# Minibinder mutants against a STAS/SEC14 domain

The target is a bacterial STAS/SEC14 domain-containing protein.

Target sequence: MKFEEHGIFEVKVEGRLLLVEATGPFNEELINQYQSALKSCINTLQGSSWNQVITLHDMSLFTPEAEQALTHSLIERHNKGLESCGVVIGDVNCKALVSAQMSRCYQKANVKHKYFTTLEEAKAWLG

Starting binder: GNGLTKAEENMNDEELDVRAQELAEEILKVAYAKGVPFLETVGVIRSFFENKKLSSKTKIVKIKRYIERLKKIPPDEPVEDILKRVMRE

The two are predicted to dock like this:
Amino acid sequence: MKFEEHGIFEVKVEGRLLLVEATGPFNEELINQYQSALKSCINTLQGSSWNQVITLHDMSLFTPEAEQALTHSLIERHNKGLESCGVVIGDVNCKALVSAQMSRCYQKANVKHKYFTTLEEAKAWLG
Amino acid sequence: GNGLTKAEENMNDEELDVRAQELAEEILKVAYAKGVPFLETVGVIRSFFENKKLSSKTKIVKIKRYIERLKKIPPDEPVEDILKRVMRE
């Protein structure tokens, strides 16, 4: 799903793992659409614990409202069984800034998280 | 400020890049408060970090100068004029 010069995302389920590909930048509208697209994946996964890997690309920066929307989305996912999220930032510009924004969201939602260069490393961490 | 602090003068390139990104978050906050469109602010930040001709120390100085110029713009000024003035000065 694509908006003007803002980011895109792609989601799928692989076993007990939610896999997300996302390219920023992100505004609130995009995060809300992401959450809507996740509904069927979450319904499939809820009922027991599951994990997520998100791969970020390019300038994956968030507006303040997008950070707030992402935090609320993560709280909902945590309540529905999300335990840990591997965050792949090998292809991200401004990694320190992006990870600071993301960490605030994960910390507020009480979701465990760790940053990786590659998808393979993130999957290995989650077992 | 408009120059390097003593701490910044003693940082290695990796530390300076992290410092520059901390300052880039200040750009996001100030520009957002001034009503600058987010995609334009992201573009400005991209230009600082993708310019291979800028040393890490020069990047920090330029980002600080940009922040100072943004802060001086009156809150009632049209967004288009804000961008033209900041980029010109």

All structures and binding outcomes here are computed predictions, not measurements.

## Where binder helices 2 and 3 meet the target

The first mutant combines L39H and I45K. Its predicted affinity falls far below that of the starting binder, which remains the working design. In helix 3, L39 lies against target E5 and P25, and I45 against target M59. The mutant has no reliable placement on the target. Polar side chains plausibly suit these hydrophobic contacts poorly, though neither swap is tested alone.

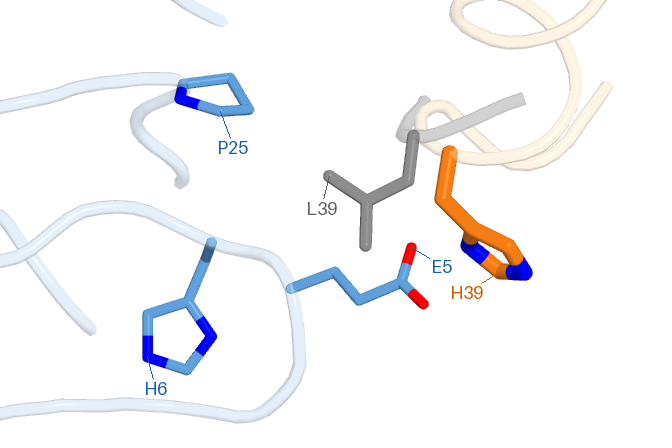
L39H laid onto the earlier pose, with the old side chain gray, the new one orange and target E5, H6 and P25 blue. The close-ups each come from a single predicted structure, whose polar contacts are dashed; the text goes by what most predictions agree on, which may be fewer bonds.

The L28Y mutant is expected to bind far less avidly than the working design. L28, in helix 2, only grazes target L97 and Q101, yet with tyrosine there the binding mode becomes uncertain. A light contact need not mean spare room, and the larger ring may not fit.

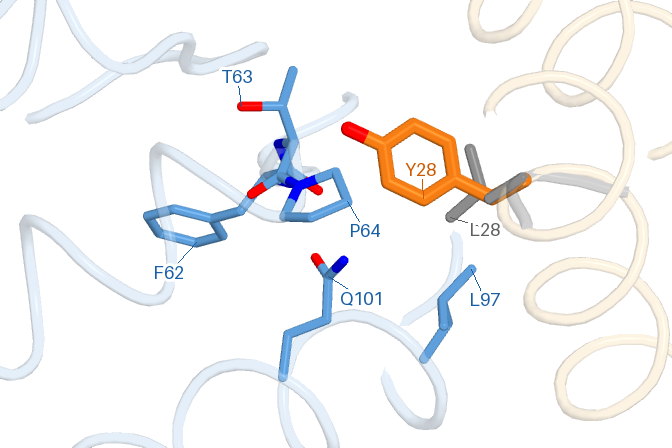
L28Y overlaid on the earlier pose, near target F62, T63, P64, L97 and Q101.

The mutant carrying L28H, V42L and E50Y is predicted to bind much less strongly. V42 sits against target P25, M59 and L61, while L28 and E50 make only glancing contacts, the latter with target N93. No dependable complex emerges. Crowding at 28 or 42 is possible, but the effects cannot be separated.

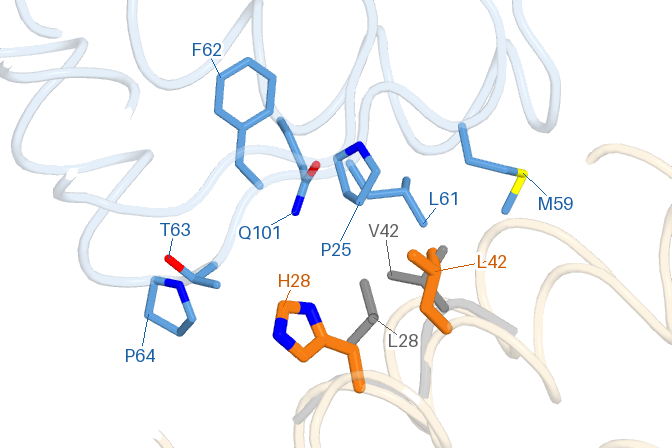
V42L and L28H overlaid on the earlier pose, near target P25, M59, L61, P64 and Q101.

As modelled, the E25V, V42M and I45D mutant should bind far less avidly than the working design. E25 touches target L97 and forms a salt bridge with target R104, although it also sits near the like-charged target E67. Valine cannot keep that bridge, methionine lengthens position 42, and aspartate brings a charge to the site facing target M59. Any of these could explain why no trustworthy pose is found.

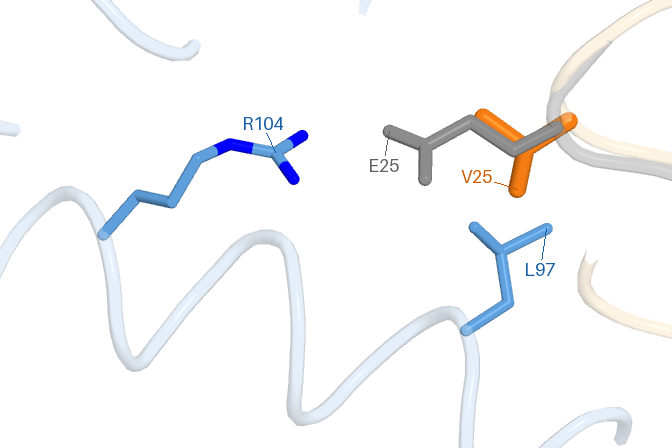
E25V overlaid on the earlier pose, beside target L97 and R104.

With Q21W, V42F and F49I in place, predicted binding drops sharply. Q21, in helix 2, rests on target C94 and A96 and hydrogen-bonds to the backbone of target K95, A96 and L97. F49, in helix 3, also meets target C94. The mutant's placement is unresolved. Tryptophan cannot reproduce glutamine's acceptor chemistry, and position 42 again grows, so there is more than one likely cause.

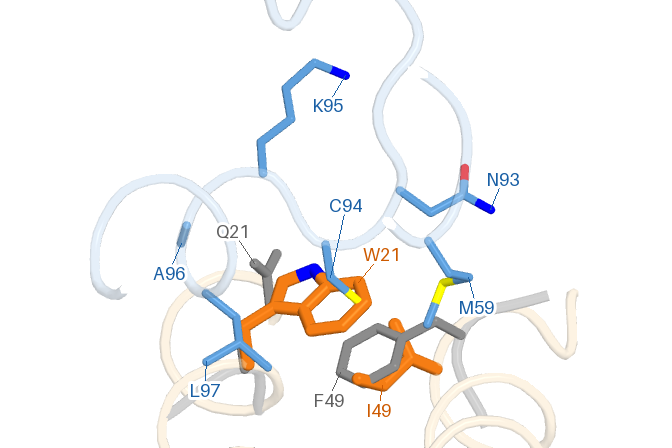
Q21W and F49I overlaid on the earlier pose, near target M59 and N93 through L97.

For the V18P, Y32F and L39A mutant, computed affinity falls far below that of the working design. P18 loses valine's contact with target A96, and proline may also distort helix 2. F32 still lies against target P64 and E65 but lacks the hydroxyl that hydrogen-bonded to E65. A39 keeps target E5 and loses P25. Each swap gives something up, so none can be singled out.

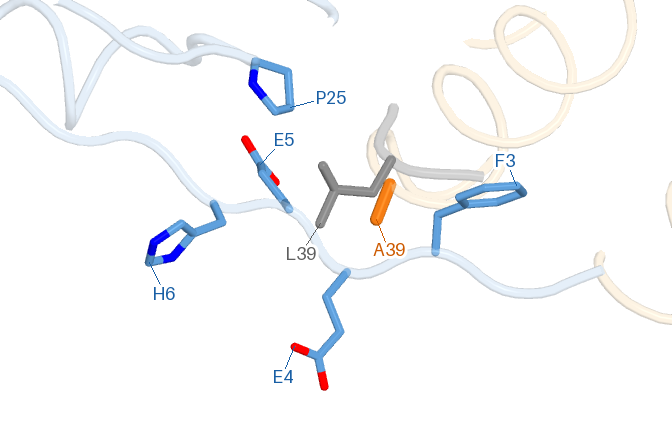
L39A beside target F3, E4, E5, H6 and P25.

## Facing target K95 to L97, M59 and E65

The Q21L mutant is expected to bind far less avidly than the working design. Leucine is close to glutamine in size, but its side chain cannot hydrogen-bond to the backbone of target K95 to L97, and no credible pose remains. This lone swap suggests that the site needs a polar partner.

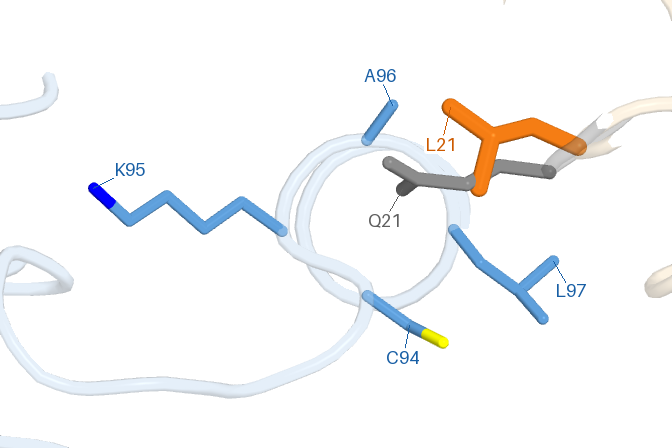
Q21L beside target C94, K95, A96 and L97.

The I45V mutant is predicted to bind more strongly, and it becomes the working design. Both isoleucine and valine lie against target M59, so the contacts do not explain the gain. Valine stays hydrophobic while shedding a carbon, which may let helix 3 settle more comfortably.

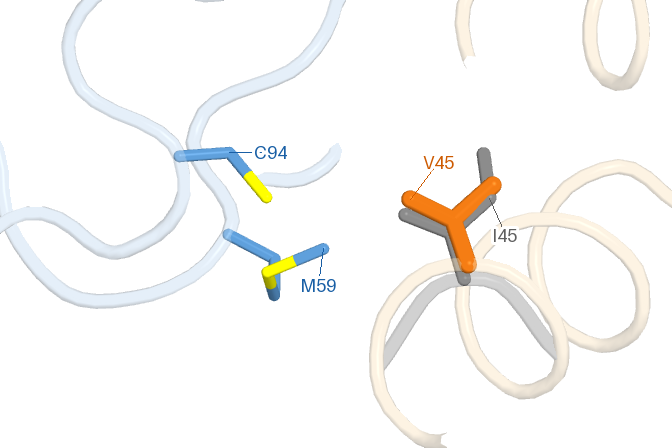
I45V beside target M59 and C94.

As modelled, the Y32R and K84E mutant should bind less avidly than the working design, and is set aside. Y32 touches target T63, P64 and E65, with a hydrogen bond to E65. R32 keeps P64 and forms a salt bridge with E65, but loses T63. Position 84, in helix 5, has no lasting target contact in either form. Elsewhere, binder E50 gains a hydrogen bond to target N93 but approaches the like-charged target D58. A new salt bridge evidently does not guarantee a better prediction.

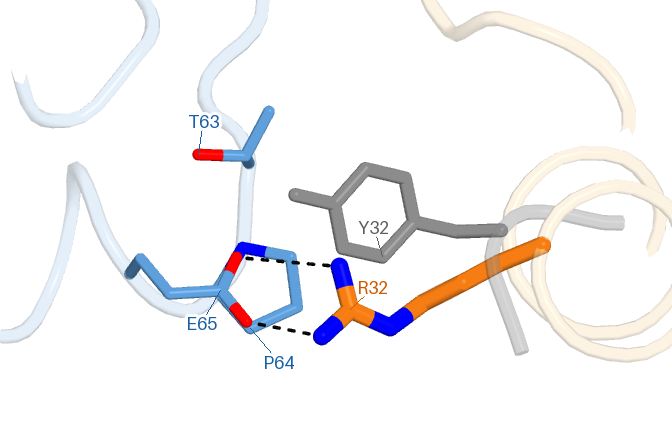
Y32R beside target T63, P64 and E65.

With Q21D, Y32R and R69Y in place, predicted binding rises, and all three swaps enter the working design. D21 keeps the contacts with target C94 and A96. Its backbone hydrogen bonds go to target K95 and A96, where glutamine's now go to A96 and L97. These residues begin a target helix, whose exposed backbone NH groups should suit a carboxylate. R32 again pairs with target E65, and position 69, in helix 4, stays out of contact.

Elsewhere, binder L39 reaches target E4 and binder R46 forms a salt bridge with it. Binder E25 no longer sits close to target E67, although binder E50 nears target D58. No swap is isolated, and Y32R appears in both a weaker and a stronger prediction.

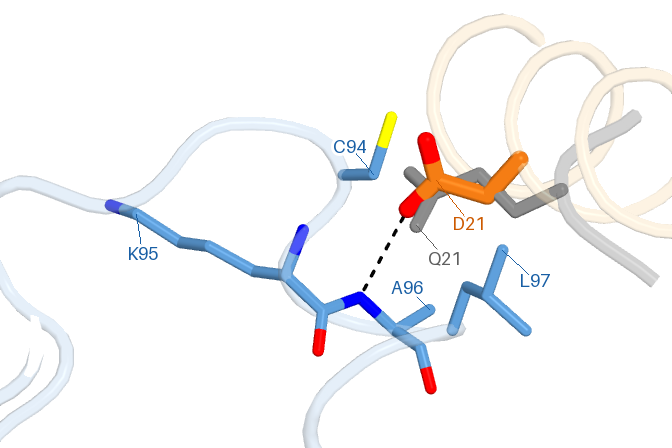
Q21D beside target C94, K95, A96 and L97.

## Along binder helix 3 and into helix 4

For the S47I and F49H mutant, computed affinity stays about level, and the working design is unchanged. I47 reaches target M1, where serine had no lasting contact. H49 keeps phenylalanine's contact with target C94 and adds N93. The extra contacts bring no clear benefit, though opposing effects could be cancelling.

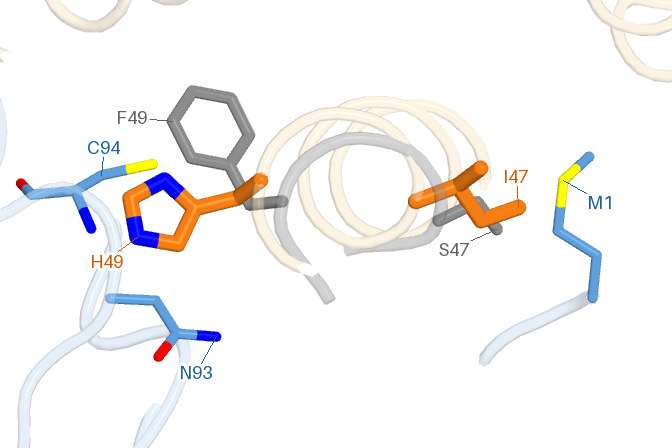
F49H and S47I near target M1, N93 and C94.

The S56N mutant is expected to bind about as well as the working design, and is not carried forward. Neither side chain at this helix 4 position consistently touches the target, which fits a neutral result. Binder D21 picks up a hydrogen bond to the backbone of target L97, with no evident advantage.

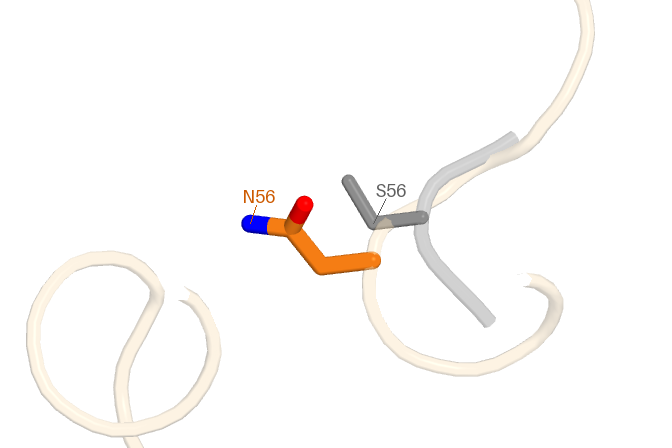
S56N, with no target residue close enough to draw.

The V42A mutant is predicted to bind less strongly, so valine stays. V42 contacts target P25 and M59. Alanine keeps P25 and reaches target F3 but loses M59, while binder V45 gains target L61. The small methyl group seems to underfill this hydrophobic site, even with its neighbours adjusting.

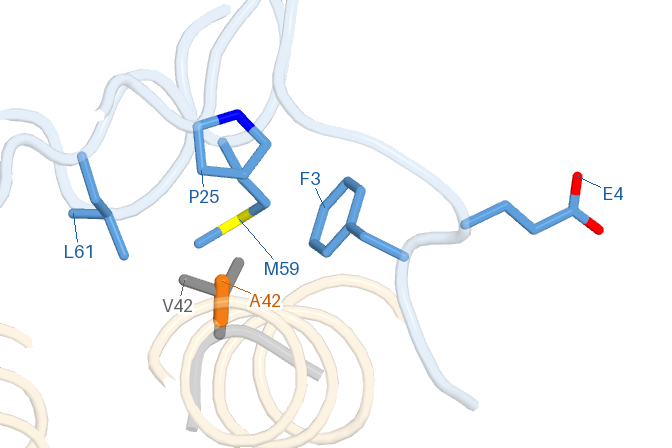
V42A among target F3, E4, P25, M59 and L61.

As modelled, the F38Y and G43Q mutant should bind far less avidly than the working design. F38 nestles among target P25, L61, F62 and T63. Y38 hydrogen-bonds to the backbone of L61 and F62 but no longer packs against P25 or F62. Q43 meets target F3, where glycine only brushed target E4. Binder L39 and R46 both lose target E4, and binder D21 loses its bond to target K95. The added hydroxyl, the new bulk at 43, or both may be displacing the binder.

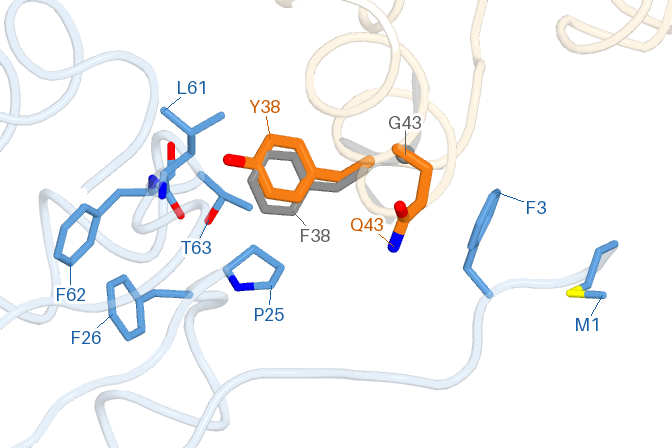
F38Y and G43Q near target F3, P25, L61, F62 and T63.

With V42H and E50H in place, predicted binding falls steeply. H42 keeps target P25 and M59 and adds L61. H50 replaces the like-charge approach to target D58 with hydrogen bonds to D58 and N93, and binder F49 also reaches N93. However, binder R46 loses its salt bridge to target E4, and the D21 backbone bond shifts from target K95 to L97. A large polar ring in the hydrophobic site at 42 may outweigh the new contacts, though it is not isolated.

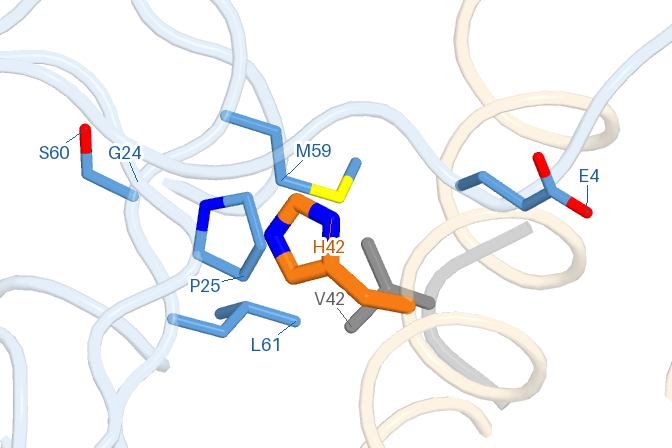
V42H among target E4, P25, M59, S60 and L61.

## The target's N-terminal segment and helical flank

For the R32A and L39G mutant, computed affinity falls far below that of the working design. A32 gives up both target P64 and the salt bridge to E65. L39 lies along target E4, E5 and H6, whereas glycine merely skims F3 to E5 and may loosen helix 3. Binder E80 gains a hydrogen bond to the backbone of target M1, while binder D21 loses its bond to target K95. Stripping both side chains plausibly removes too much contact surface.

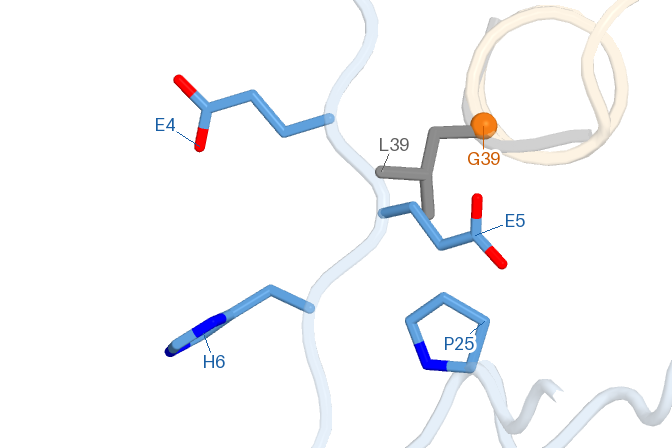
L39G beside target E4, E5, H6 and P25.

The R32N, L39H and E40F mutant is expected to bind far less avidly than the working design. Asparagine cannot replace the salt bridge to target E65, and histidine is more polar than the leucine along target E4 to H6. E40 has no lasting target contact to lose. The mutant cannot be placed with any certainty, so the roles of its swaps remain unclear.

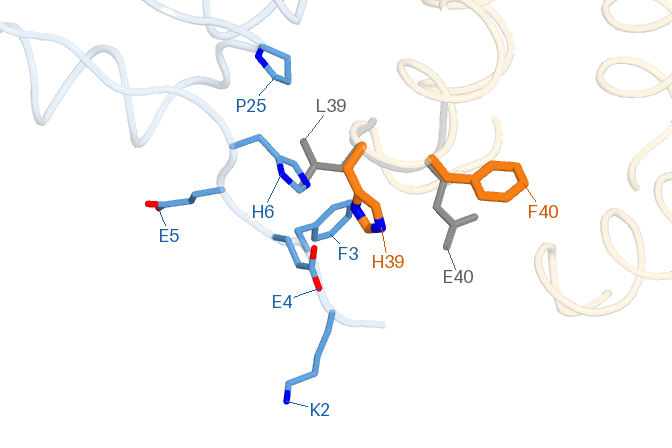
L39H and E40F near target K2 through H6 and P25.

The V18I and E25D mutant is predicted to bind more strongly, and it becomes the working design. V18 has by now lost steady contact with the target, and the longer isoleucine just reaches target A96. D25 touches target L97, as glutamate does. Binder D21 adds a hydrogen bond to the backbone of target L97, and binder E80 adds one to that of target M1. Helix 2 may be seating better, but neither swap can take sole credit.

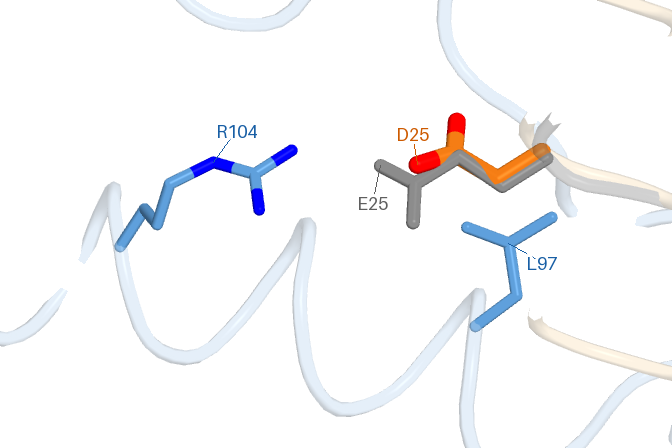
E25D beside target L97 and R104.

## What this target wants

The best design overall carries V18I, Q21D, E25D, Y32R, I45V and R69Y. It is predicted to bind far better than the starting binder, with a confidently modelled interface.

Final binder: GNGLTKAEENMNDEELDIRADELADEILKVARAKGVPFLETVGVVRSFFENKKLSSKTKIVKIKRYIEYLKKIPPDEPVEDILKRVMRE

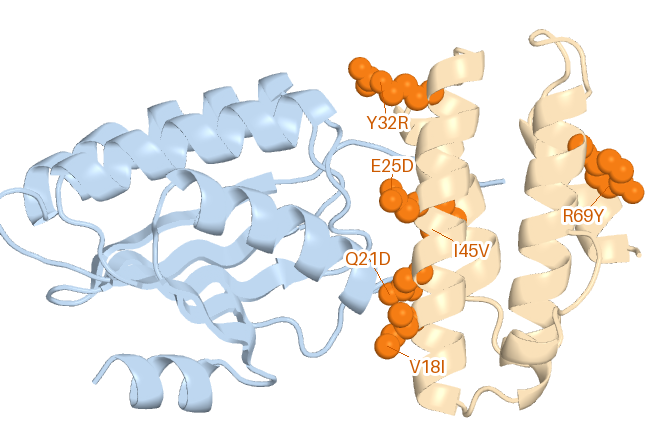
The final complex, with the target pale blue, the binder pale orange and side chains that differ from the start as orange spheres.

The predictions favor a closely fitted hydrophobic face on binder helix 3. F38 meets target P25 and L61 to T63, L39 lies along target E4 to H6, and F49 covers target C94. Valine suits both 42 and 45, against target M59. It outperforms alanine at 42 and isoleucine at 45, and every mutant with a larger residue at 42 fares much worse, though always alongside other swaps.

Around that face, the predictions favor well-placed polar groups. Position 21 needs a hydrogen-bond acceptor for the backbone of target K95 to L97, with aspartate in the best design. Binder R32 pairs with target E65, although its advantage over tyrosine is unproven, and binder R46 pairs with target E4 and D58. Binder D25 rests on target L97, and binder V44 and E80 meet target M1.

The clearest things to avoid are leucine at 21, tyrosine at 28 and alanine at 42. Combined swaps also argue against charge at 45, tiny or polar residues at 39, short side chains at 32, and tyrosine at 38 paired with bulk at 43. The predictions favor small adjustments that preserve the existing fit, and extra contacts alone are no assurance of a gain.